# Antibody Fv substitutions at the interface with endoribonuclease YbeY

Target, YbeY from an Omnitrophica bacterium (possibly a single domain of it): MPELNIRKRKTARPNPKATRKTRVAVENLQKKVSLKLPRVAAIARAVLEYEGAREATLTIAFVSSPKIRSLNRRYLRRDYVTDVLAFDLRDRHRPGEVNGDIAICVDMALRNAKAYQTSLDRELVLYVAHGILHLLGFDDHAPADIRAMREKEREILEYLGTKINVVASGKCSVFRKPLTTDI

Starting Fv, with the heavy chain (HC) and light chain (LC) each numbered sequentially: VH: EVQLVESGGGLVQPGGSLRLSCAASGFTFGDHFIHWVRQAPGKGLEWVASIYPKSGRTSYADSVKGRFTISADTSKNTAYLQMNSLRAEDTAVYYCAREPEYTPGIPGYRHYFDYWGQGTLVTVSS VL: DIQMTQSPSSLSASVGDRVTITCRASQSTYDWLAWYQQKPGKAPKLLIYSADYLESGVPSRFSGSRSGTDFTLTISSLQPEDFATYYCQQAGFYEIIFTFGQGTKVEIK

This is the structural model for those sequences.
Amino acid sequence: MPELNIRKRKTARPNPKATRKTRVAVENLQKKVSLKLPRVAAIARAVLEYEGAREATLTIAFVSSPKIRSLNRRYLRRDYVTDVLAFDLRDRHRPGEVNGDIAICVDMALRNAKAYQTSLDRELVLYVAHGILHLLGFDDHAPADIRAMREKEREILEYLGTKINVVASGKCSVFRKPLTTDI
Amino acid sequence: EVQLVESGGGLVQPGGSLRLSCAASGFTFGDHFIHWVRQAPGKGLEWVASIYPKSGRTSYADSVKGRFTISADTSKNTAYLQMNSLRAEDTAVYYCAREPEYTPGIPGYRHYFDYWGQGTLVTVSS
Amino acid sequence: DIQMTQSPSSLSASVGDRVTITCRASQSTYDWLAWYQQKPGKAPKLLIYSADYLESGVPSRFSGSRSGTDFTLTISSLQPEDFATYYCQQAGFYEIIFTFGQGTKVEIK
């Protein structure tokens, strides 16, 4: 996803030694919510480890509604806002390998946290887990696949426990829109 | 097997009250939005109210705000619609419907009604 | 809030015909759309969600598409069981609010 510029951001250079390699880059590309990016990266690594990924190159971008709609339209030919997109970038599918991009819509996380009365922290971490599961080959189209994805997500969130605080302390930078139809 | 069974419909005079029930089975009741959707005779569908039973979150159509109250009892897997100050234009078949369980990352729209009950008729007439 | 303009209000068609039904949202490019089929005396049945995703068990002759605020339901080859009334439905992005189109009755010619 070149327009996200995630691939240009340097992470710690991987050691060239023959060891298990996990690289996670995280970027906050929206202005409403400040995020603890190292905490997001740590959570993503924990999910990859829990699922047994042997080698991973993962990028995670937090974006706005217009941006995720644009990505959905351009790369998946879907013209609507969604909560999380995962793009598998592997040239060859090897078991236990992850190479991909995850885009997470903060506006959708805020909306869903309100609608389902969860927390923004929980929604964002859930989307990270969901995106990683997609890159590991879990499917969410058929009813049985959806149930399996949901069960795995619940397992992962239980595994992570209370270590899911990814929203930076202090006030959220959410714009209030005094629209008569929105609140 | 997912089932939604409405009950409590009947004849009521204008200004009166009626309580509808939607008994749910075959799914985890608390994890699904539950809706009431009505259809006046010979007319189209109109959304009335919604509840997320796990949290108690509710929403109402403008046409019923202040008169109708949606509620849920998760221990009985049942949603309710308390209808007060009934008017002739409230005459309709009232359907109970659910959404799929909230799941992040399912492409596209989440707020759609995948299962519906058979409906219960409410007639508001003098 | 959101108004859905569904067209046509009715149409007559023969078995085997291609049928197209349109819904237009009055505002908002963030809203999502579903299509329902309703037969007389029965509850509505979900056909399409998220504009173009086919619900499990729905025949592949049904399809949906979107162009901006215009949404289309297509039946590629009408079957006897497809004579029914069809409704579109949208939800608001920020509020839990739902709007149905007024319906399209598909009748046998």

All structures and binding effects described here are computed predictions, and none is a measurement.

## CDR-H2 and the light-chain contacts

The first mutant is HC S55D + LC Y94F. HC S55, in CDR-H2, rests against target Q117, while LC Y94, in CDR-L3, only grazes target K32 and R111. The predicted outcome for binding is a steep decline, and the starting design remains the running best. The mutant has no reliable modelled placement on the target. A new charge beside Q117 or the loss of the tyrosine hydroxyl could be responsible, and the pair does not separate them.

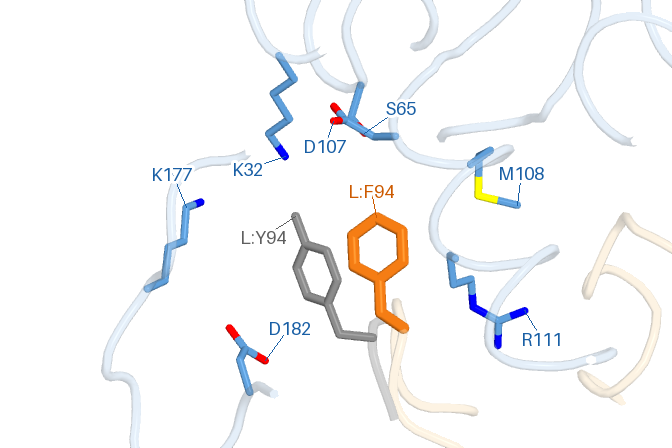
LC Y94F, overlaid on the earlier pose near target K32, M108 and R111, with the old side chain gray, the new one orange and target residues blue. These views use one predicted model apiece and draw its polar contacts as dashes; the text counts only contacts that most of the models share.

HC Y52M replaces a CDR-H2 tyrosine that lies against target Y116. The modelled interaction with the target suffers severely, and no dependable pose emerges. This substitution stands alone, which suggests that a flexible methionine cannot reproduce the broad, rigid surface that one aromatic ring offers another.

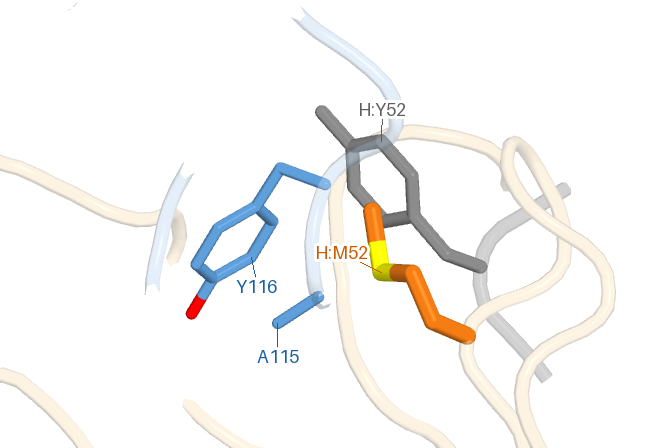
HC Y52M with target A115 and Y116.

LC Y53P removes a CDR-L2 tyrosine that hydrogen-bonds to target R78 and Y80 and leans on R78. The mutant's predicted engagement remains about steady, and the running best is unchanged. Proline makes no persistent contact, while HC I106 settles against target D140. The tyrosine's hydrogen bonds therefore seem dispensable, perhaps because water can satisfy the same groups.

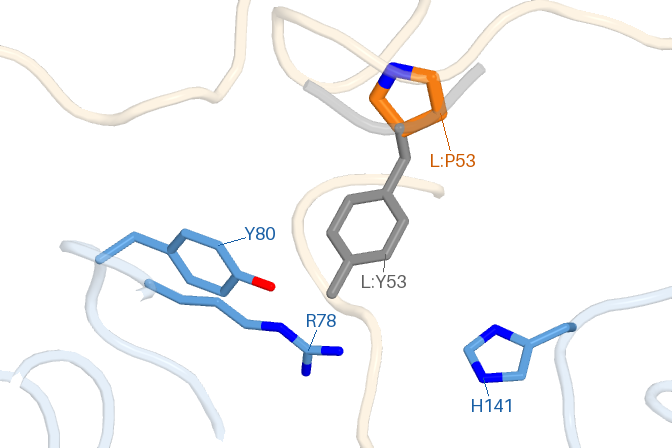
LC Y53P with target R78 and Y80.

## CDR-H3 and the surrounding loops

HC P104K alters a CDR-H3 proline that nestles against target L126, Y127, H130 and E153, with its backbone hydrogen-bonded to H130. The computed result is a large loss of binding, with no trustworthy pose. Despite the nearby E153, a long, charged lysine probably suits this partly nonpolar site poorly, and it also removes proline's restraint on the loop.

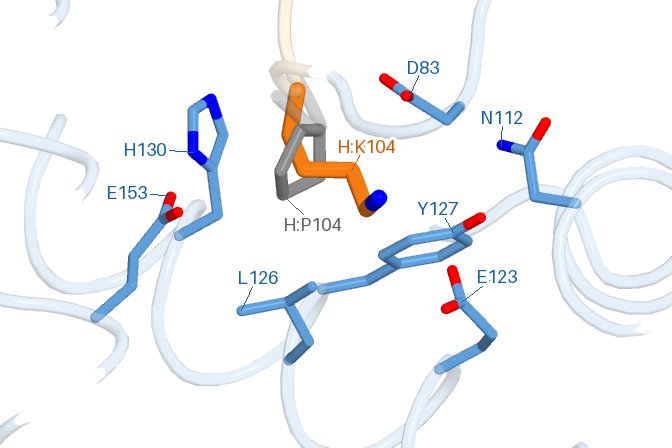
HC P104K with target L126, Y127, H130 and E153.

In HC Y102I + LC Y94L, two tyrosines become aliphatic. HC Y102, in CDR-H3, hydrogen-bonds to target N112, E123 and Y127, lies against N112, Y116 and E123, and bonds to R150 through its backbone; LC Y94 only brushes target K32 and R111. The predicted interaction suffers badly, and the pose becomes uncertain. Isoleucine supplies neither the ring nor the hydroxyl of HC Y102, making it the likelier cause, although neither substitution is isolated.

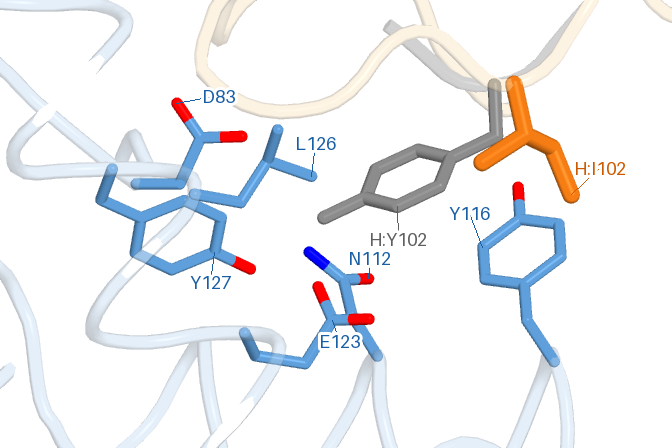
HC Y102I, overlaid on the earlier pose, with target N112, Y116, E123 and Y127.

HC Y52F + HC G105I changes the ring beside target Y116 and a CDR-H3 glycine whose backbone hydrogen-bonds to target D83. Engagement is predicted to fade, and the complex cannot be modelled with confidence. Phenylalanine keeps the ring, whereas isoleucine adds bulk and restricts the backbone. Crowding near D83 is thus plausible, but a role for the lost hydroxyl is not excluded.

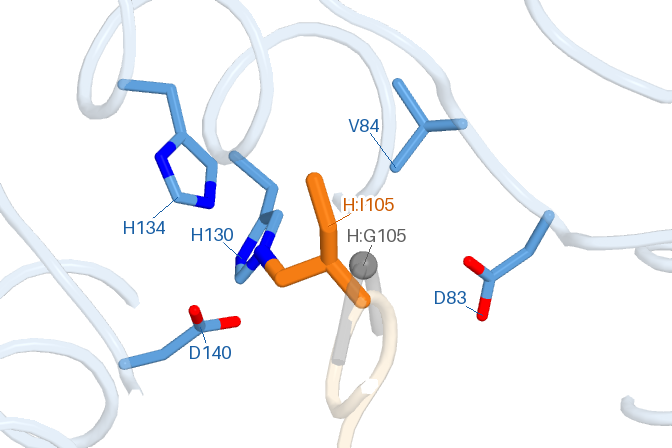
HC G105I with target D83, V84 and H130.

HC I106V + LC Y30F trims a CDR-H3 residue in faint contact with target T82 and D140, and a CDR-L1 residue that rests on target V81. The predicted outcome is a decline in binding, again without a reliable pose. Both substitutions are conservative, and the contacts do not explain the loss.

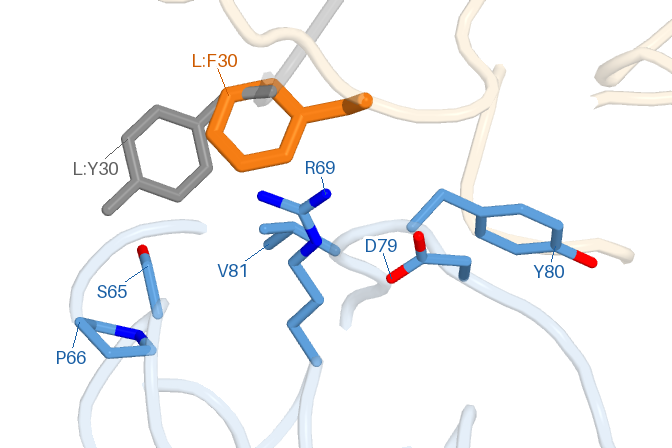
LC Y30F, overlaid on the earlier pose, with target S65, R69 and V81.

HC Y52D + LC F93L replaces the partner of target Y116 and a CDR-L3 phenylalanine that covers target M108 and bonds to R111 through its backbone. The modelled interaction suffers heavily, leaving no credible placement. Aspartate puts a charge where a ring lay against Y116. Since methionine there is already costly, HC Y52D could account for the result, leaving the effect of LC F93L unknown.

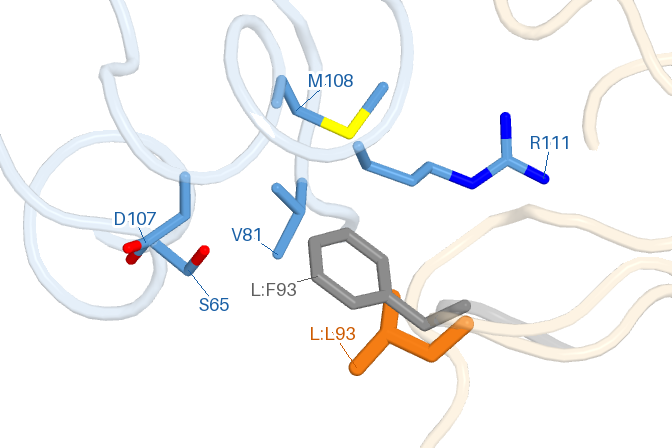
LC F93L, overlaid on the earlier pose, with target D107, M108 and R111.

HC G105V + LC D52Q changes the glycine bonded to target D83 and a CDR-L2 aspartate that forms a salt bridge with target R78. Predicted engagement weakens, and the pose is unresolved. Both mutants with a branched side chain at HC 105 lose ground, consistent with a need for glycine. Each carries a second substitution, however, and here the removal of a charge may also matter.

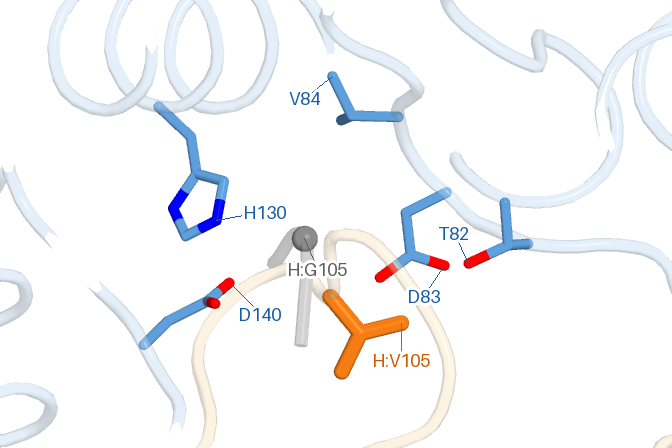
HC G105V with target T82, D83 and V84.

## The light chain around target R111 and Y80

LC W32E replaces a CDR-L1 tryptophan that lies against target M108. The predicted outcome for binding is an improvement, and this mutant becomes the running best. The glutamate forms a salt bridge with target R111, HC H111 gives up its hydrogen bond to that arginine, and HC I106 moves against target D140. Pairing the positive charge of R111 appears to be worth more than covering M108 with a large ring.

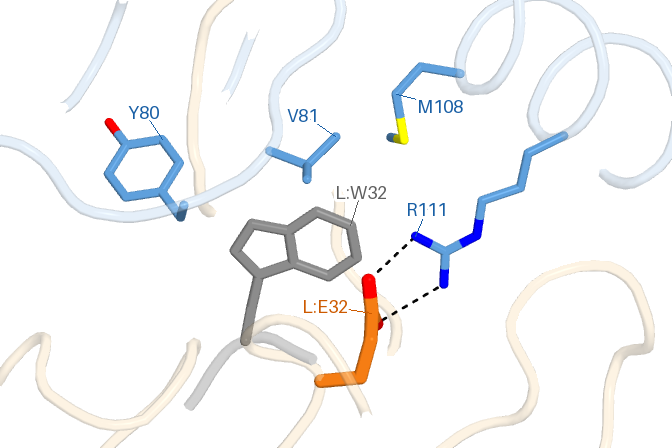
LC W32E with target M108 and R111.

LC Y53W + LC G92Q enlarges two residues. In the running best, LC Y53 touches and hydrogen-bonds to target Y80, and LC G92, in CDR-L3, lightly contacts target R111. The computed interaction suffers, so the pair is dropped. Tryptophan still meets Y80, but glutamine finds no lasting partner. LC F93 loses target M108 and its backbone bond to R111, shifting to N112, while LC Y94 reaches target K114. A side chain at LC 92 may displace CDR-L3, though the tryptophan could contribute.

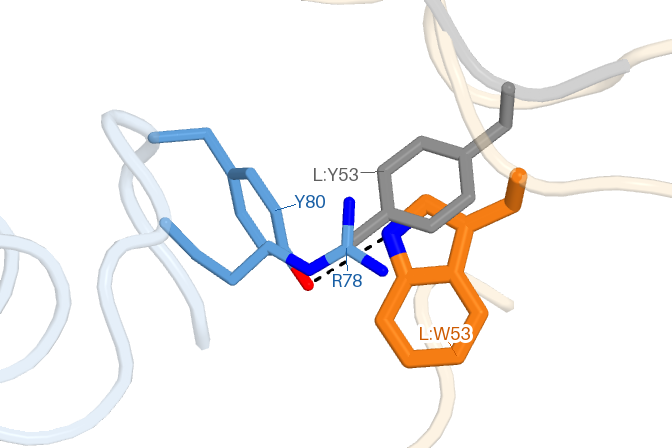
LC Y53W with target R78 and Y80.

## CDR-H2, CDR-H3 and the neighboring CDR-L2

HC R57K + HC Y109G shortens two side chains. HC R57, in CDR-H2, hydrogen-bonds to the backbone of target K114 and rests on Q117; HC Y109, in CDR-H3, only skims target D83, M108, N112 and Y116. Engagement is predicted to intensify, and both substitutions join the running best. Lysine keeps the Q117 contact without the hydrogen bond, and glycine has no steady contact. HC R110 also no longer sits close to the like-charged target R111. Removing a bulky ring may let the loop relax and ease this repulsion, but neither substitution can be credited alone.

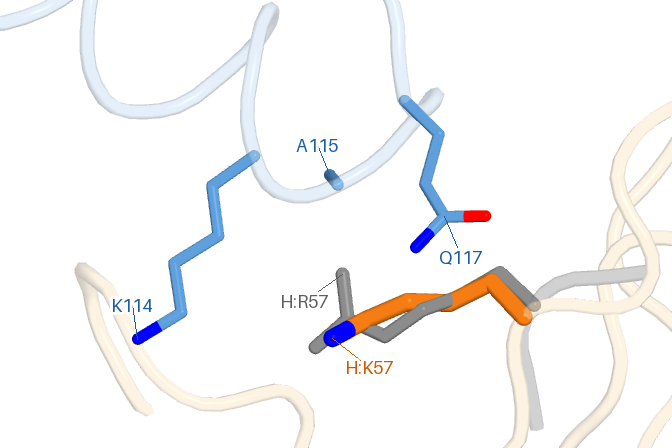
HC R57K with target K114, A115 and Q117.

In HC I106Q + LC Y53F, the isoleucine has only marginal contact with target T82 and D140, while the tyrosine now touches and hydrogen-bonds to both target R78 and Y80. The predicted result is better binding, and the pair is carried forward. HC Q106 bonds to target T82 through its backbone, HC G108 gains a backbone-to-backbone hydrogen bond with target V81, and LC F53 still lies against Y80. A closer fit of the CDR-H3 main chain to this target loop may explain the gain, although the two contributions are not separated.

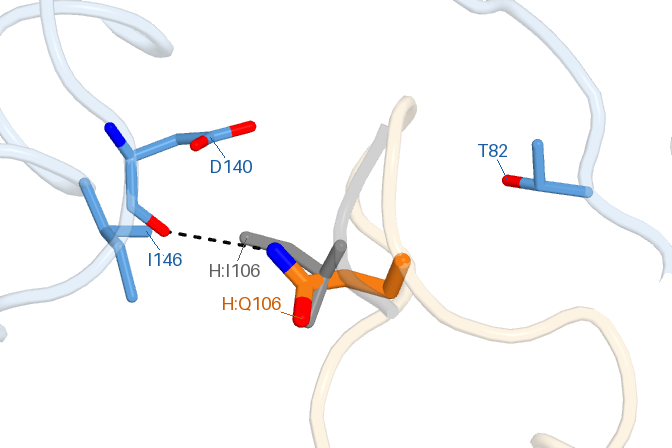
HC I106Q with target T82 and D140.

## CDR-L3 and the adjoining contacts

LC Y94N replaces a tyrosine that, in the running best, lies against target L110 and R111. The modelled interaction is essentially unaffected, and the substitution is not kept. The asparagine's backbone bonds to target K114, while LC Y30 loses contact with target V81. These changes may offset each other. The tolerance also hints that the earlier losses with LC Y94F and LC Y94L came from their HC partners, though the background differs.

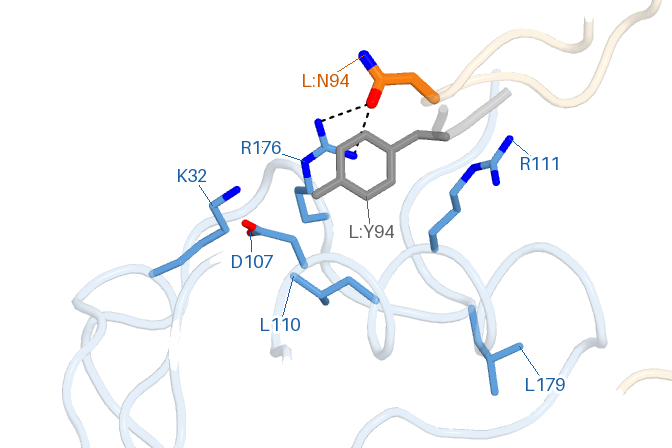
LC Y94N with target L110 and R111.

HC P104F + LC A91D changes the proline seated against target L126, Y127 and H130, and a CDR-L3 alanine at the edge of target R111. Predicted engagement fades, and the running best stands. Phenylalanine keeps those contacts and adds target D83 and V84, and aspartate forms a salt bridge with R111. However, HC Y102 loses target E123 and Y127 and bonds to D83 instead, while the HC G105 backbone gains bonds to target Y80 and T82. The larger ring plausibly pushes HC Y102 out of place, at a cost the new contacts do not repay, though the aspartate's share is unknown.

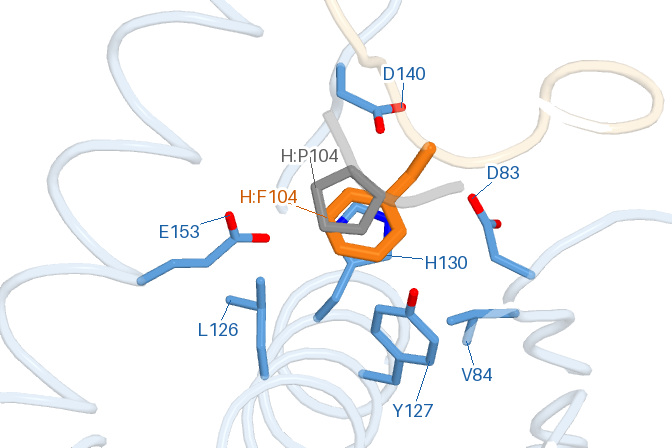
HC P104F with target D83, V84, L126, Y127 and H130.

LC E32Q + LC F53L alters the glutamate paired with target R111 and the ring resting on target Y80. The computed outcome is a decline in binding, and neither substitution is kept. Glutamine still hydrogen-bonds to R111, and leucine still touches Y80. Because LC 53 tolerates even proline in the starting design, the lost charge at LC 32 is the more likely cause.

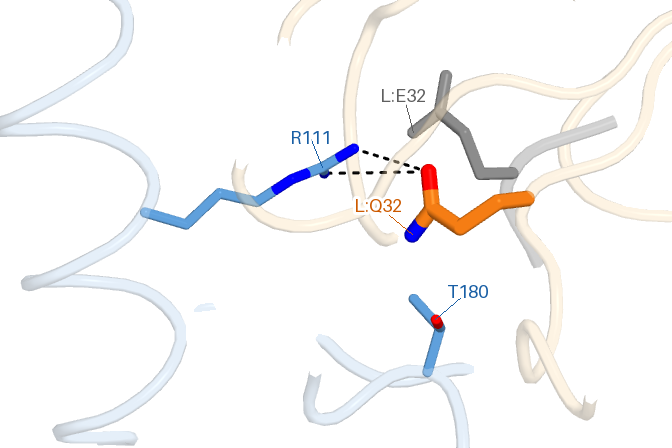
LC E32Q with target R111 and T180.

## The overall best design

The best design carries HC R57K + HC I106Q + HC Y109G + LC W32E + LC Y53F. Its predicted binding is far better than that of the starting Fv, and its interface is modelled with confidence.

Final sequence: VH: EVQLVESGGGLVQPGGSLRLSCAASGFTFGDHFIHWVRQAPGKGLEWVASIYPKSGKTSYADSVKGRFTISADTSKNTAYLQMNSLRAEDTAVYYCAREPEYTPGQPGGRHYFDYWGQGTLVTVSS VL: DIQMTQSPSSLSASVGDRVTITCRASQSTYDELAWYQQKPGKAPKLLIYSADFLESGVPSRFSGSRSGTDFTLTISSLQPEDFATYYCQQAGFYEIIFTFGQGTKVEIK

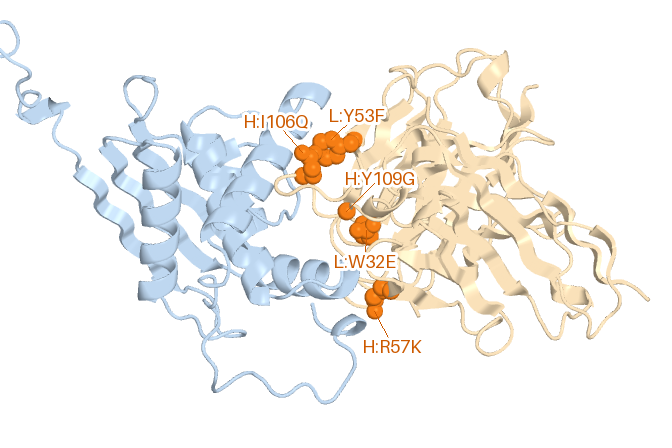
The whole final complex, with the target pale blue, the binder pale orange and the side chains that differ from the start as orange spheres.

## What the target asks of a binder

The predictions favor an interface centered on CDR-H3. HC 102 appears to need a tyrosine, with hydrogen bonds to target N112, E123 and Y127, and HC 104 a compact proline against target L126, Y127 and H130. Glycine at HC 105, glutamine at HC 106 and glycine at HC 109 accompany a main chain that bonds along target V81 to D83, although evidence for each comes from paired substitutions.

Around this center, the models favor an aromatic ring at HC 52 against target Y116 and a negative charge at LC 32 facing target R111, both supported by single substitutions. The best design also keeps LC F93 against target M108 and pairs HC E101, HC R110 and LC E95 with target R150, D83 and K114, respectively. LC 53 and LC 94 appear more permissive.

The predictions argue against nonaromatic residues at HC 52, long or bulky ones at HC 104 and, less certainly, branched ones at HC 105, a large side chain at LC 92 and a neutral one at LC 32. Added contacts appear to be a poor trade when they dislodge HC Y102 or LC F93.